# Shaping a minibinder against RimM

A tyrosine on a short helix near the end of the chain marks this site on RimM, a ribosome maturation factor from Persicobacter. Around it lie hydrophobic side chains and loops rich in charged residues. The binder was an 81-residue miniprotein that faced the site with two helices, a strand and a loop.

Target sequence: MRIDQCFELGYITKRHGLDGSVNAVLDTDDPSVYIDLEAVFLEHGGSLVPYIVEDIRMKGDQAIFTFEGVESPEDADALKGVKLFLPLDILPDLGEGKFYYHEIVGFRMQDRQHGDFGMVTTVYDNDKQPLIAVDCNGKEVLVPMADDILLKVDKEAKVIETQLPEGLLEVYTED

Starting binder: SERFPPIVVDDIEVEITREDGRLTPRIFDLEDGEEIDINGDPLSKERRIALIAIFLQYYLEYPDDPDLREFLKQLIRKLMQ

The two are predicted to dock like this:
């Protein structure tokens, strides 16, 4: 079973029209990266089944997929709620100690001085200075993604070890 | 008067000057040439995040300038509200 070698791209919300097309929500910051997909895995009963993609187009905040062999409204309706997966190897290799931003959502932040100060909620992918958003007891703390701050990303433990610069947490917490 | 090197994030440019001890930020959206008034109408989330990134960069680059650091801290806190 290859599910541990894939990531969830999104899920099918409903049929689109009468030709078997479906609407899907893509769980990604940039869905346009995927408009040239030739295949995708659909989850059936805990197994991933490859489908050939004949067409993808964006409509608003959803993507419209047409699959080979899914040609009627009834075929499309049968796919409602089905999750879409892609192999992890479709993403570029990042090398040891590096990560994609989606991988660290939900990780705990463990600082050498302050200890565990919260959980990663998102990454703001700003040009030149991405910020890691951390939920610190209901307050949002923004941590620059820099090599001298992020010391280690442990994907197995789901922990990021940090060395926060002096005064950084003070920006968000004192008053 | 003192002028800090400008910083640009996501087409937002910040220029900070100090004149007679008074710190003044000037903020520009380079995409449309608009000068942004941080004390005016509420900013979009995208503009707020870009500005916070810029002000954090200044804050961390000048650890020995307590007046600048206090000024930047107050601006960041305003944007987080």
């Amino acid at each position: 079973m290859r599910i541990d070698q894939c990531f969830e791209l999104g899920y099918i919300t409903k049929r689109h029209g009468l030709d078997g097309s479906v609407n899907a929500v893509l769980d990604t910051d940039d869905p346009s990266v995927y408009i040239d997909l030739e295949a995708v895995f659909l989850e059936h009963g805990g197994s991933l089944v490859p489908y050939i993609v004949e067409d993808i187009r964006m409509k608003g905040d959803q993507a419209i997929f047409t699959f080979e062999g899914v040609e009627s409204p009834e075929d499309a309706d049968a796919l409602k709620g089905v999750k879409l997966f892609l192999p992890l190897d479709i993403l570029p290799d990042l090398g040891e100690g590096k990560f994609y931003y989606h991988e660290i959502v939900g990780f705990r932040m463990q600082d050498r001085q302050h200890g565990d100060f919260g959980m990663v909620t998102t990454v703001y992918d700003n040009d030149k200075q991405p910020l890691i958003a951390v939920d610190c007891n209901g307050k949002e703390v923004l941590v620059p993604m820099a090599d001298d701050i992020l010391l280690k990303v442990d994907k197995e433990a789901k922990v990021i070890e940090t060395q926060l610069p002096e005064g950084l947490l003070e920006v968000y917490t004192e008053d | 008067s003192e002028r800090f090197p400008p910083i640009v994030v996501d087409d937002i440019e910040v220029e900070i000057t100090r004149e007679d001890g008074r710190l003044t930020p000037r903020i520009f959206d380079l995409e449309d040439g608009e000068e942004i008034d941080i004390n005016g109408d509420p900013l979009s989330k995208e503009r707020r995040i870009a500005l916070i990134a810029i002000f954090l960069q200044y804050y961390l680059e000048y650890p020995d300038d307590p007046d600048l650091r206090e000024f930047l801290k107050q601006l960041i806190r305003k944007l987080m509200q």

All structures and binding outcomes here were computed, and none was measured. Each round altered the parent, meaning the best design so far, and was compared with it. Changes always refer to binder positions.

## The target's N126 loop and terminal helix

Round 1 changed D to N at position 10 and M to T at position 80, for a predicted loss. In the binder's loop, N10 removed a negative charge beside target D127 and added a hydrogen bond to target N126. On helix 2, however, M80 had reached target E140, L142 and Y172, whereas the shorter T80 reached only Y172. Binder Y59 also lost its hold on target G167 and V171. The lost packing may have outweighed the new bond, and the parent stayed.

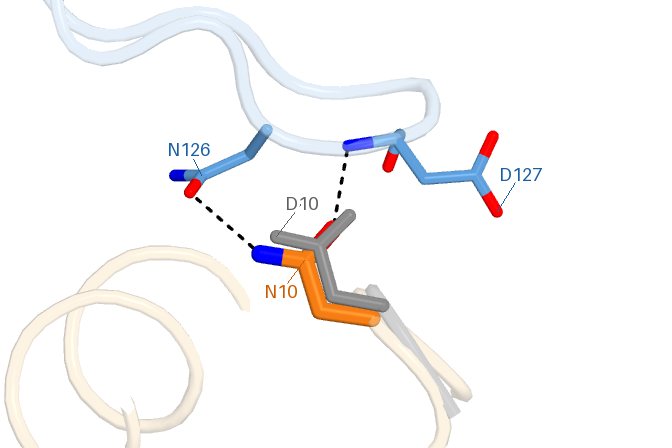
D to N at position 10 beside target N126 and D127, with the old side chain gray, the new one orange and target residues blue. These views use one predicted model apiece and draw its polar contacts as dashes; the text goes by what most predictions agree on, which may be fewer bonds.

Round 2 paired D to S at position 10 with I to F at position 76, and the variant underperformed badly in silico. D10 had bonded to the backbone of target D127, and I76 had rested against target V171. The variant could not be placed reliably on the target, so its contacts were unknown. A bulky ring at 76 might have crowded the interface, but neither change could be singled out. Both were dropped.

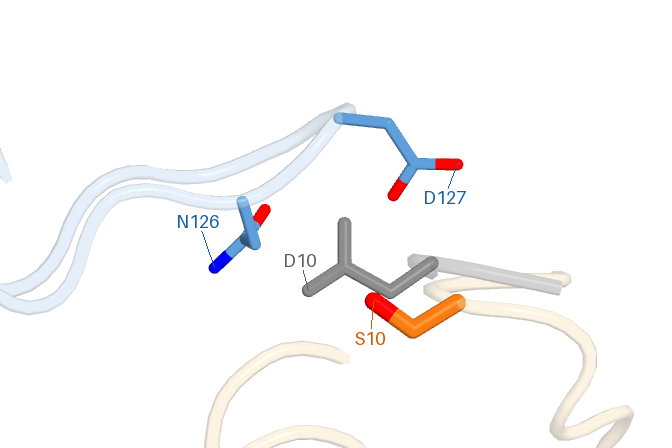
D to S at position 10, with target N126 and D127.

In round 3, A to T at position 53 and R to T at position 77 gave a design expected to be a weaker binder. T53 traded packing on target L131 for a hydrogen bond to N126 and contact with Q129. R77 had bonded to the target backbone at E170 and V171 and formed a salt bridge with D175, while T77 only grazed V171. The salt bridge from binder K73 to target E170 also disappeared. Threonine probably lacked the reach and charge to serve this acidic stretch, although its share of the loss was unresolved. The parent was retained.

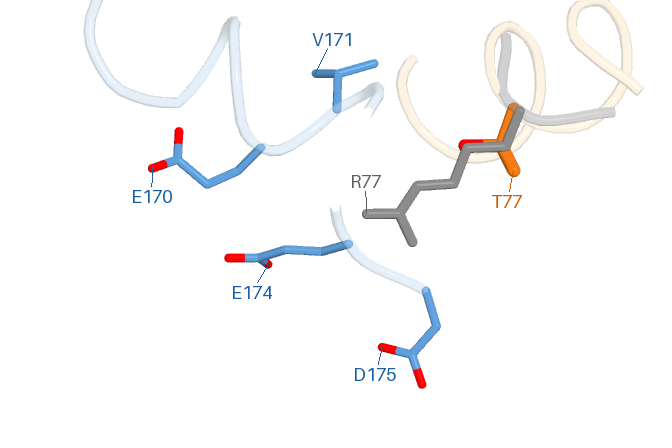
R to T at position 77, with target E170, V171, E174 and D175.

Round 4 combined I to L at position 49 with D to E at position 67, producing a large predicted loss. Like isoleucine, L49 lay against target Y124, and its backbone gained a hydrogen bond to N126, but binder K45 lost its packing on Y124. Position 67 made no lasting target contact with either side chain. These small shifts did not explain so large a loss, and neither change was kept.

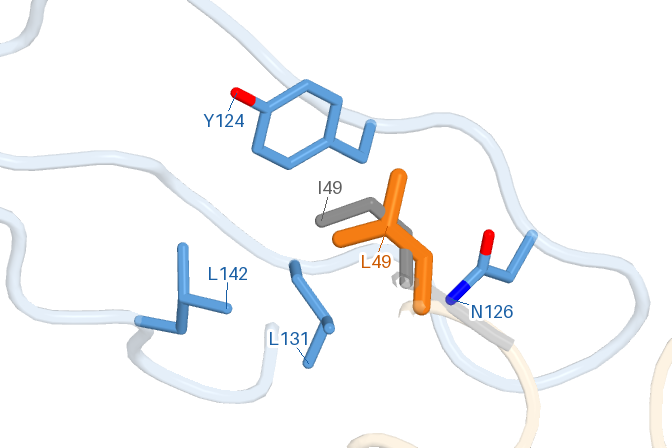
I to L at position 49, with target Y124, N126, L131 and L142.

## The middle of helix 1 and the binder's strand

Round 5 introduced Q to E at position 57 and Y to L at position 58, and the pair outperformed the parent in silico. Q57 had only brushed target Q129, whereas E57 formed a salt bridge with target K128. Position 58 had no persistent target contact before or after. Binder V9 also gained packing on K128, and binder L56 on target L168. The new charge pair was a plausible cause, though the two changes were never separated. Both went into the new parent.

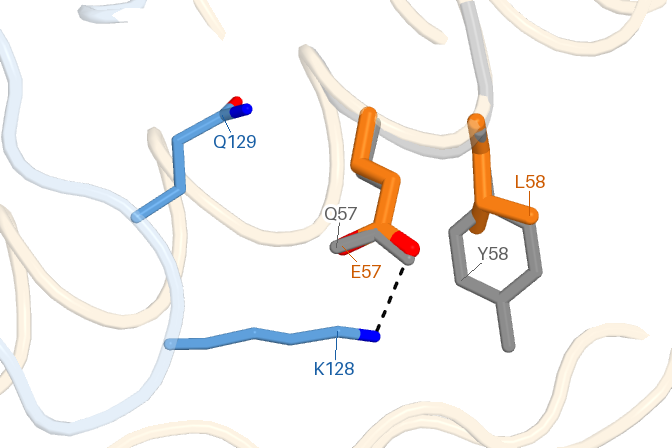
Q to E at position 57 and Y to L at position 58, with target K128 and Q129.

The single change in round 6, L to Q at position 56, brought a predicted gain. Leucine had packed against target P144 and L168. Glutamine preserved those contacts, added packing on Y172, and formed hydrogen bonds to Y172 and the backbone of L142. Binder I76 also reached Y172, while binder A53 slipped away from target L131. Even a hydrophobic patch can contain polar groups that need partners, and the glutamine amide appeared well placed to supply them. Q56 was carried forward.

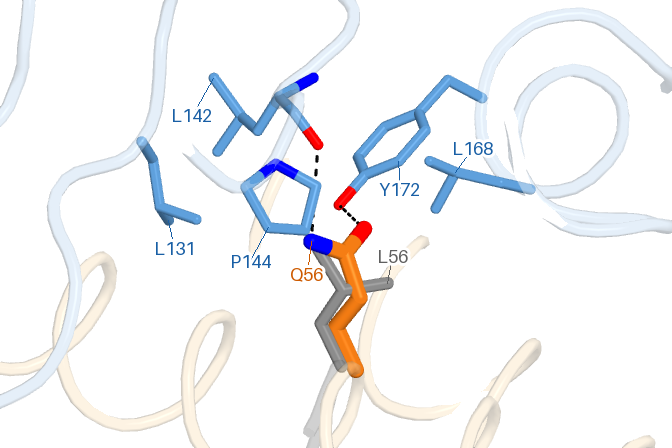
L to Q at position 56, with target L131, L142, P144, L168 and Y172.

Round 7 changed V to I at position 9 and performed about as well as the parent in silico. Both side chains packed from the binder's strand onto target N126 and K128, and binder A53 regained contact with target L131. The extra methylene apparently added little, so valine remained.

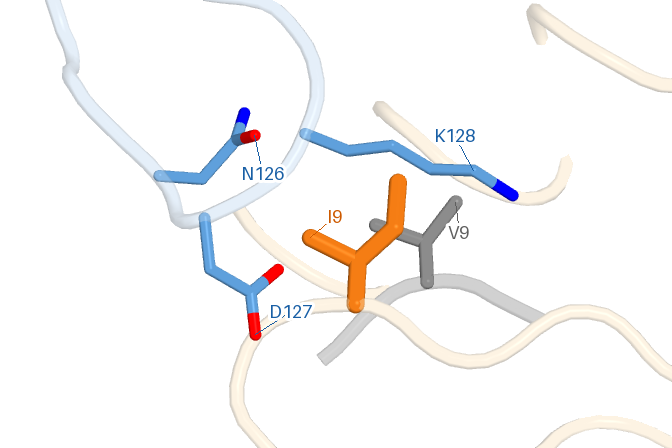
V to I at position 9, with target N126, D127 and K128.

## Along the length of helix 1

With K to Y at position 45 and Y to K at position 59, the round 8 design was expected to be a much weaker binder. In the parent, K45 packed against target Y124 and hydrogen-bonded to it. Y59 lay on target G167 and V171 and bonded to the G167 backbone. No dependable binding arrangement emerged for the variant. Disturbing two separate attachment points may have been too much, and both changes were discarded.

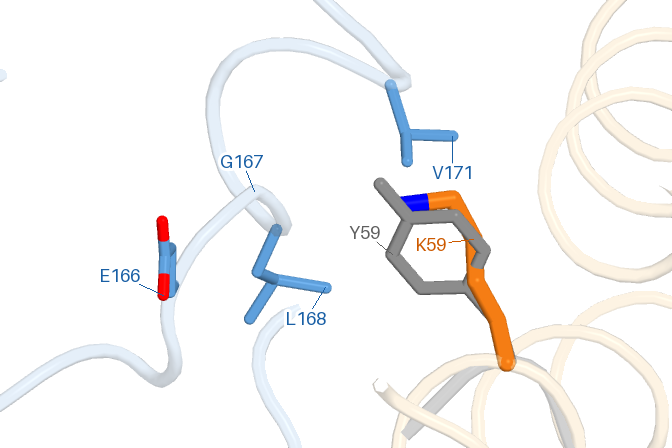
Y to K at position 59, with the variant laid onto the parent's pose beside target E166, G167, L168 and V171.

Round 9, E to A at position 61, left predicted binding essentially unchanged. Neither residue made sustained contact with the target, which probably explained why removing the charge mattered so little. The parent kept E61.

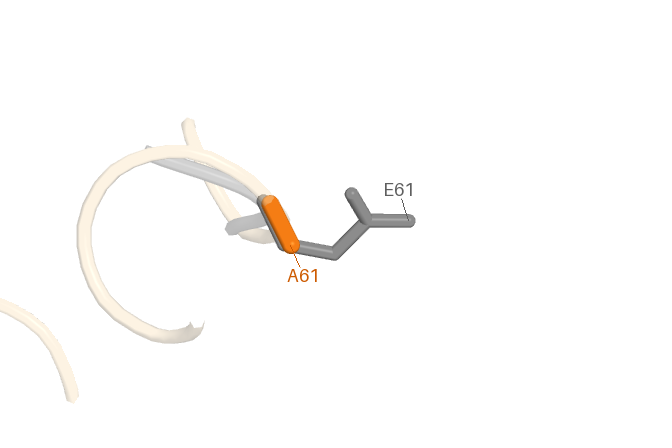
E to A at position 61, with no target residue close enough to be drawn.

In round 10, A to M at position 53 caused a large predicted loss. Alanine had only skimmed target N126 and L131, while methionine pressed against both, as well as K128 and Q129. More contact therefore did not mean a better fit. Together with the threonine variant of round 3, this suggested that the position had little room for a larger side chain. A53 stayed.

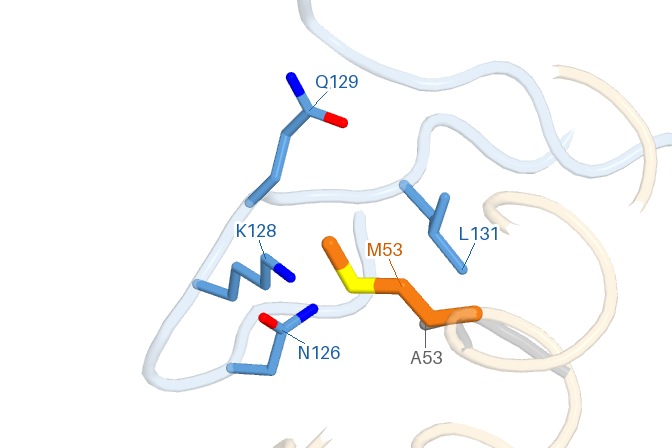
A to M at position 53, with target N126, K128, Q129 and L131.

Round 11 made two changes, K to P at position 45 and L to P at position 60, and underperformed severely in silico. P45 gave up the packing and hydrogen bond with target Y124. P60 still touched target P165, but binder Y59 lost its bond to the G167 backbone. Proline cannot donate a backbone hydrogen bond, so these changes may have distorted helix 1. Neither was adopted.

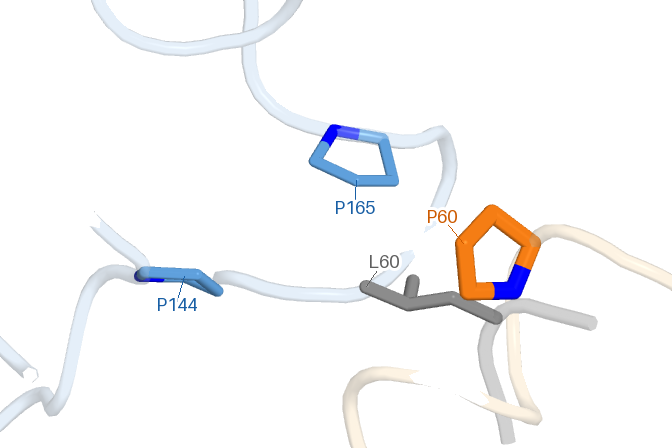
L to P at position 60, with target P144 and P165.

## The target's flanking loops and L142 patch

Round 12 combined D to N at position 10 with Y to F at position 59, for no clear predicted gain or loss. N10 preserved the packing on target N126 and the bonds to D127 without aspartate's like charge. F59 still lay against target G167 and V171, but lacked the hydroxyl that had bonded to the backbone. Unless the changes offset each other, the ring mattered more than its hydroxyl. The result also hinted that T80, rather than N10, had been the liability in round 1. The parent was unchanged.

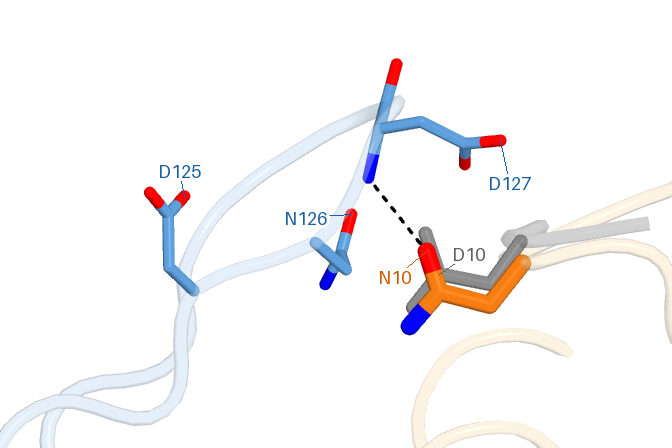
D to N at position 10, with target D125, N126 and D127.

After I to Y at position 52 in round 13, the design was expected to be a far weaker binder. Tyrosine packed on target L142, as isoleucine had. However, binder Q56 lost its bond to the L142 backbone, and binder Y59 lost both its bond and its packing at G167. The larger ring seemed to push helix 1 out of position, undoing contacts further along it. I52 was retained.

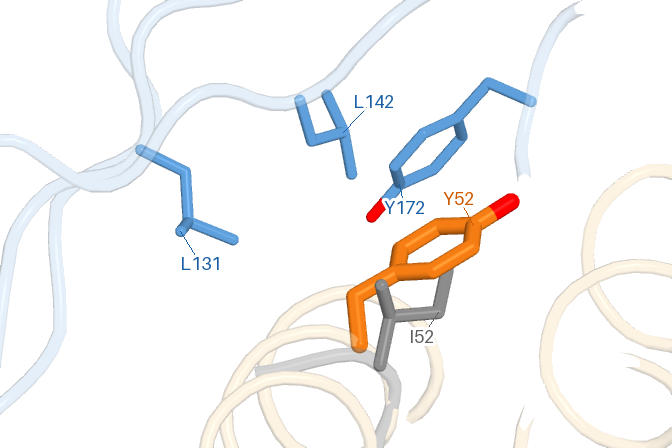
I to Y at position 52, with target L131, L142 and Y172.

Round 14 tested V to R at position 9 with Q to I at position 56, and the predicted loss was large. R9 kept contact with target K128 but not N126, and the salt bridge from binder E57 to K128 vanished, perhaps disturbed by the added positive charge. I56 touched only target P144, giving up L168, Y172 and the glutamine's hydrogen bonds. A new salt bridge from binder K73 to target E174 evidently did not compensate. Either change could have done the damage, and both were dropped.

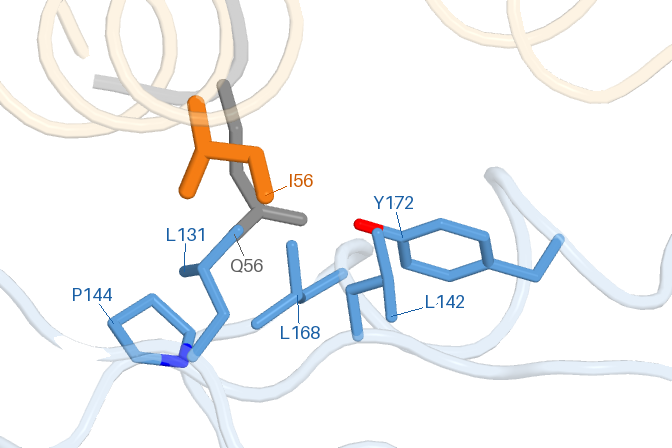
Q to I at position 56, with target L131, L142, P144, L168 and Y172.

Round 15 changed M to R at position 80 and underperformed in silico. Arginine packed on target Y172 and bonded to its backbone, and binder R77 gained contact with target E174. Yet R80, like T80 before it, lost the packing on target E140 and L142. Methionine's flexible, nonpolar chain seemed better suited to spanning this patch, and it was kept.

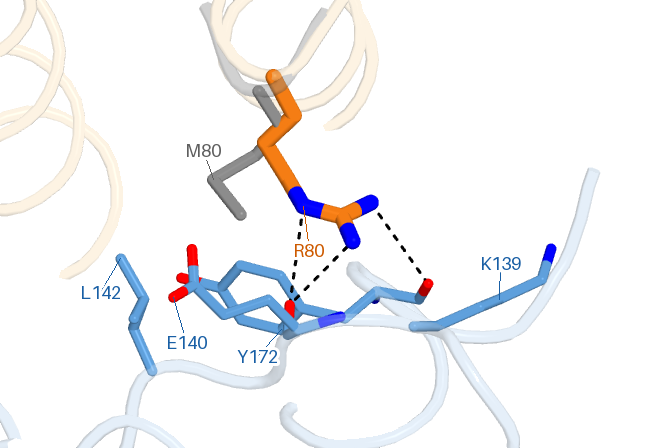
M to R at position 80, with target K139, E140, L142 and Y172.

## The interface as a whole

The best design came from round 6 and carried Q56, E57 and L58. It was expected to be a much stronger binder than the starting design, and its interface was modelled with confidence.

Final binder: SERFPPIVVDDIEVEITREDGRLTPRIFDLEDGEEIDINGDPLSKERRIALIAIFQELYLEYPDDPDLREFLKQLIRKLMQ

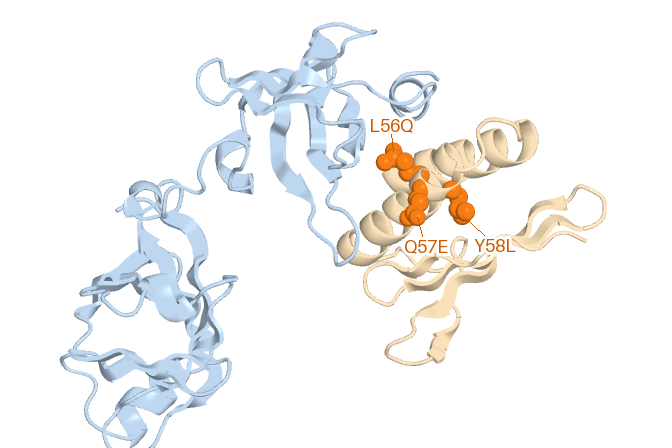
The whole final complex, with the target pale blue, the binder pale orange and side chains that differ from the start as orange spheres.

At the center of the site, the predictions favored glutamine at binder position 56, packing against target P144, L168 and Y172 while bonding to Y172 and the L142 backbone. Nonpolar side chains surrounded it: compact I52 on L142, M80 across E140, L142 and Y172, and I76 on V171 and Y172. Position 59 appeared to suit an aromatic ring over target G167 and V171, and position 53 was best left small.

Toward the edges, the favored design placed an acid at 57 opposite target K128, a small branched residue at 9, and aspartate or possibly asparagine at 10. K45 and I49 covered target Y124, L60 met P165, and the long side chains of R69 and R77 reached the target's backbone, although none of these was tested alone. The predictions argued against extra bulk at 52 or 53, against arginine or threonine at 80, against prolines in helix 1, and against accepting a new contact at the cost of the packing around it.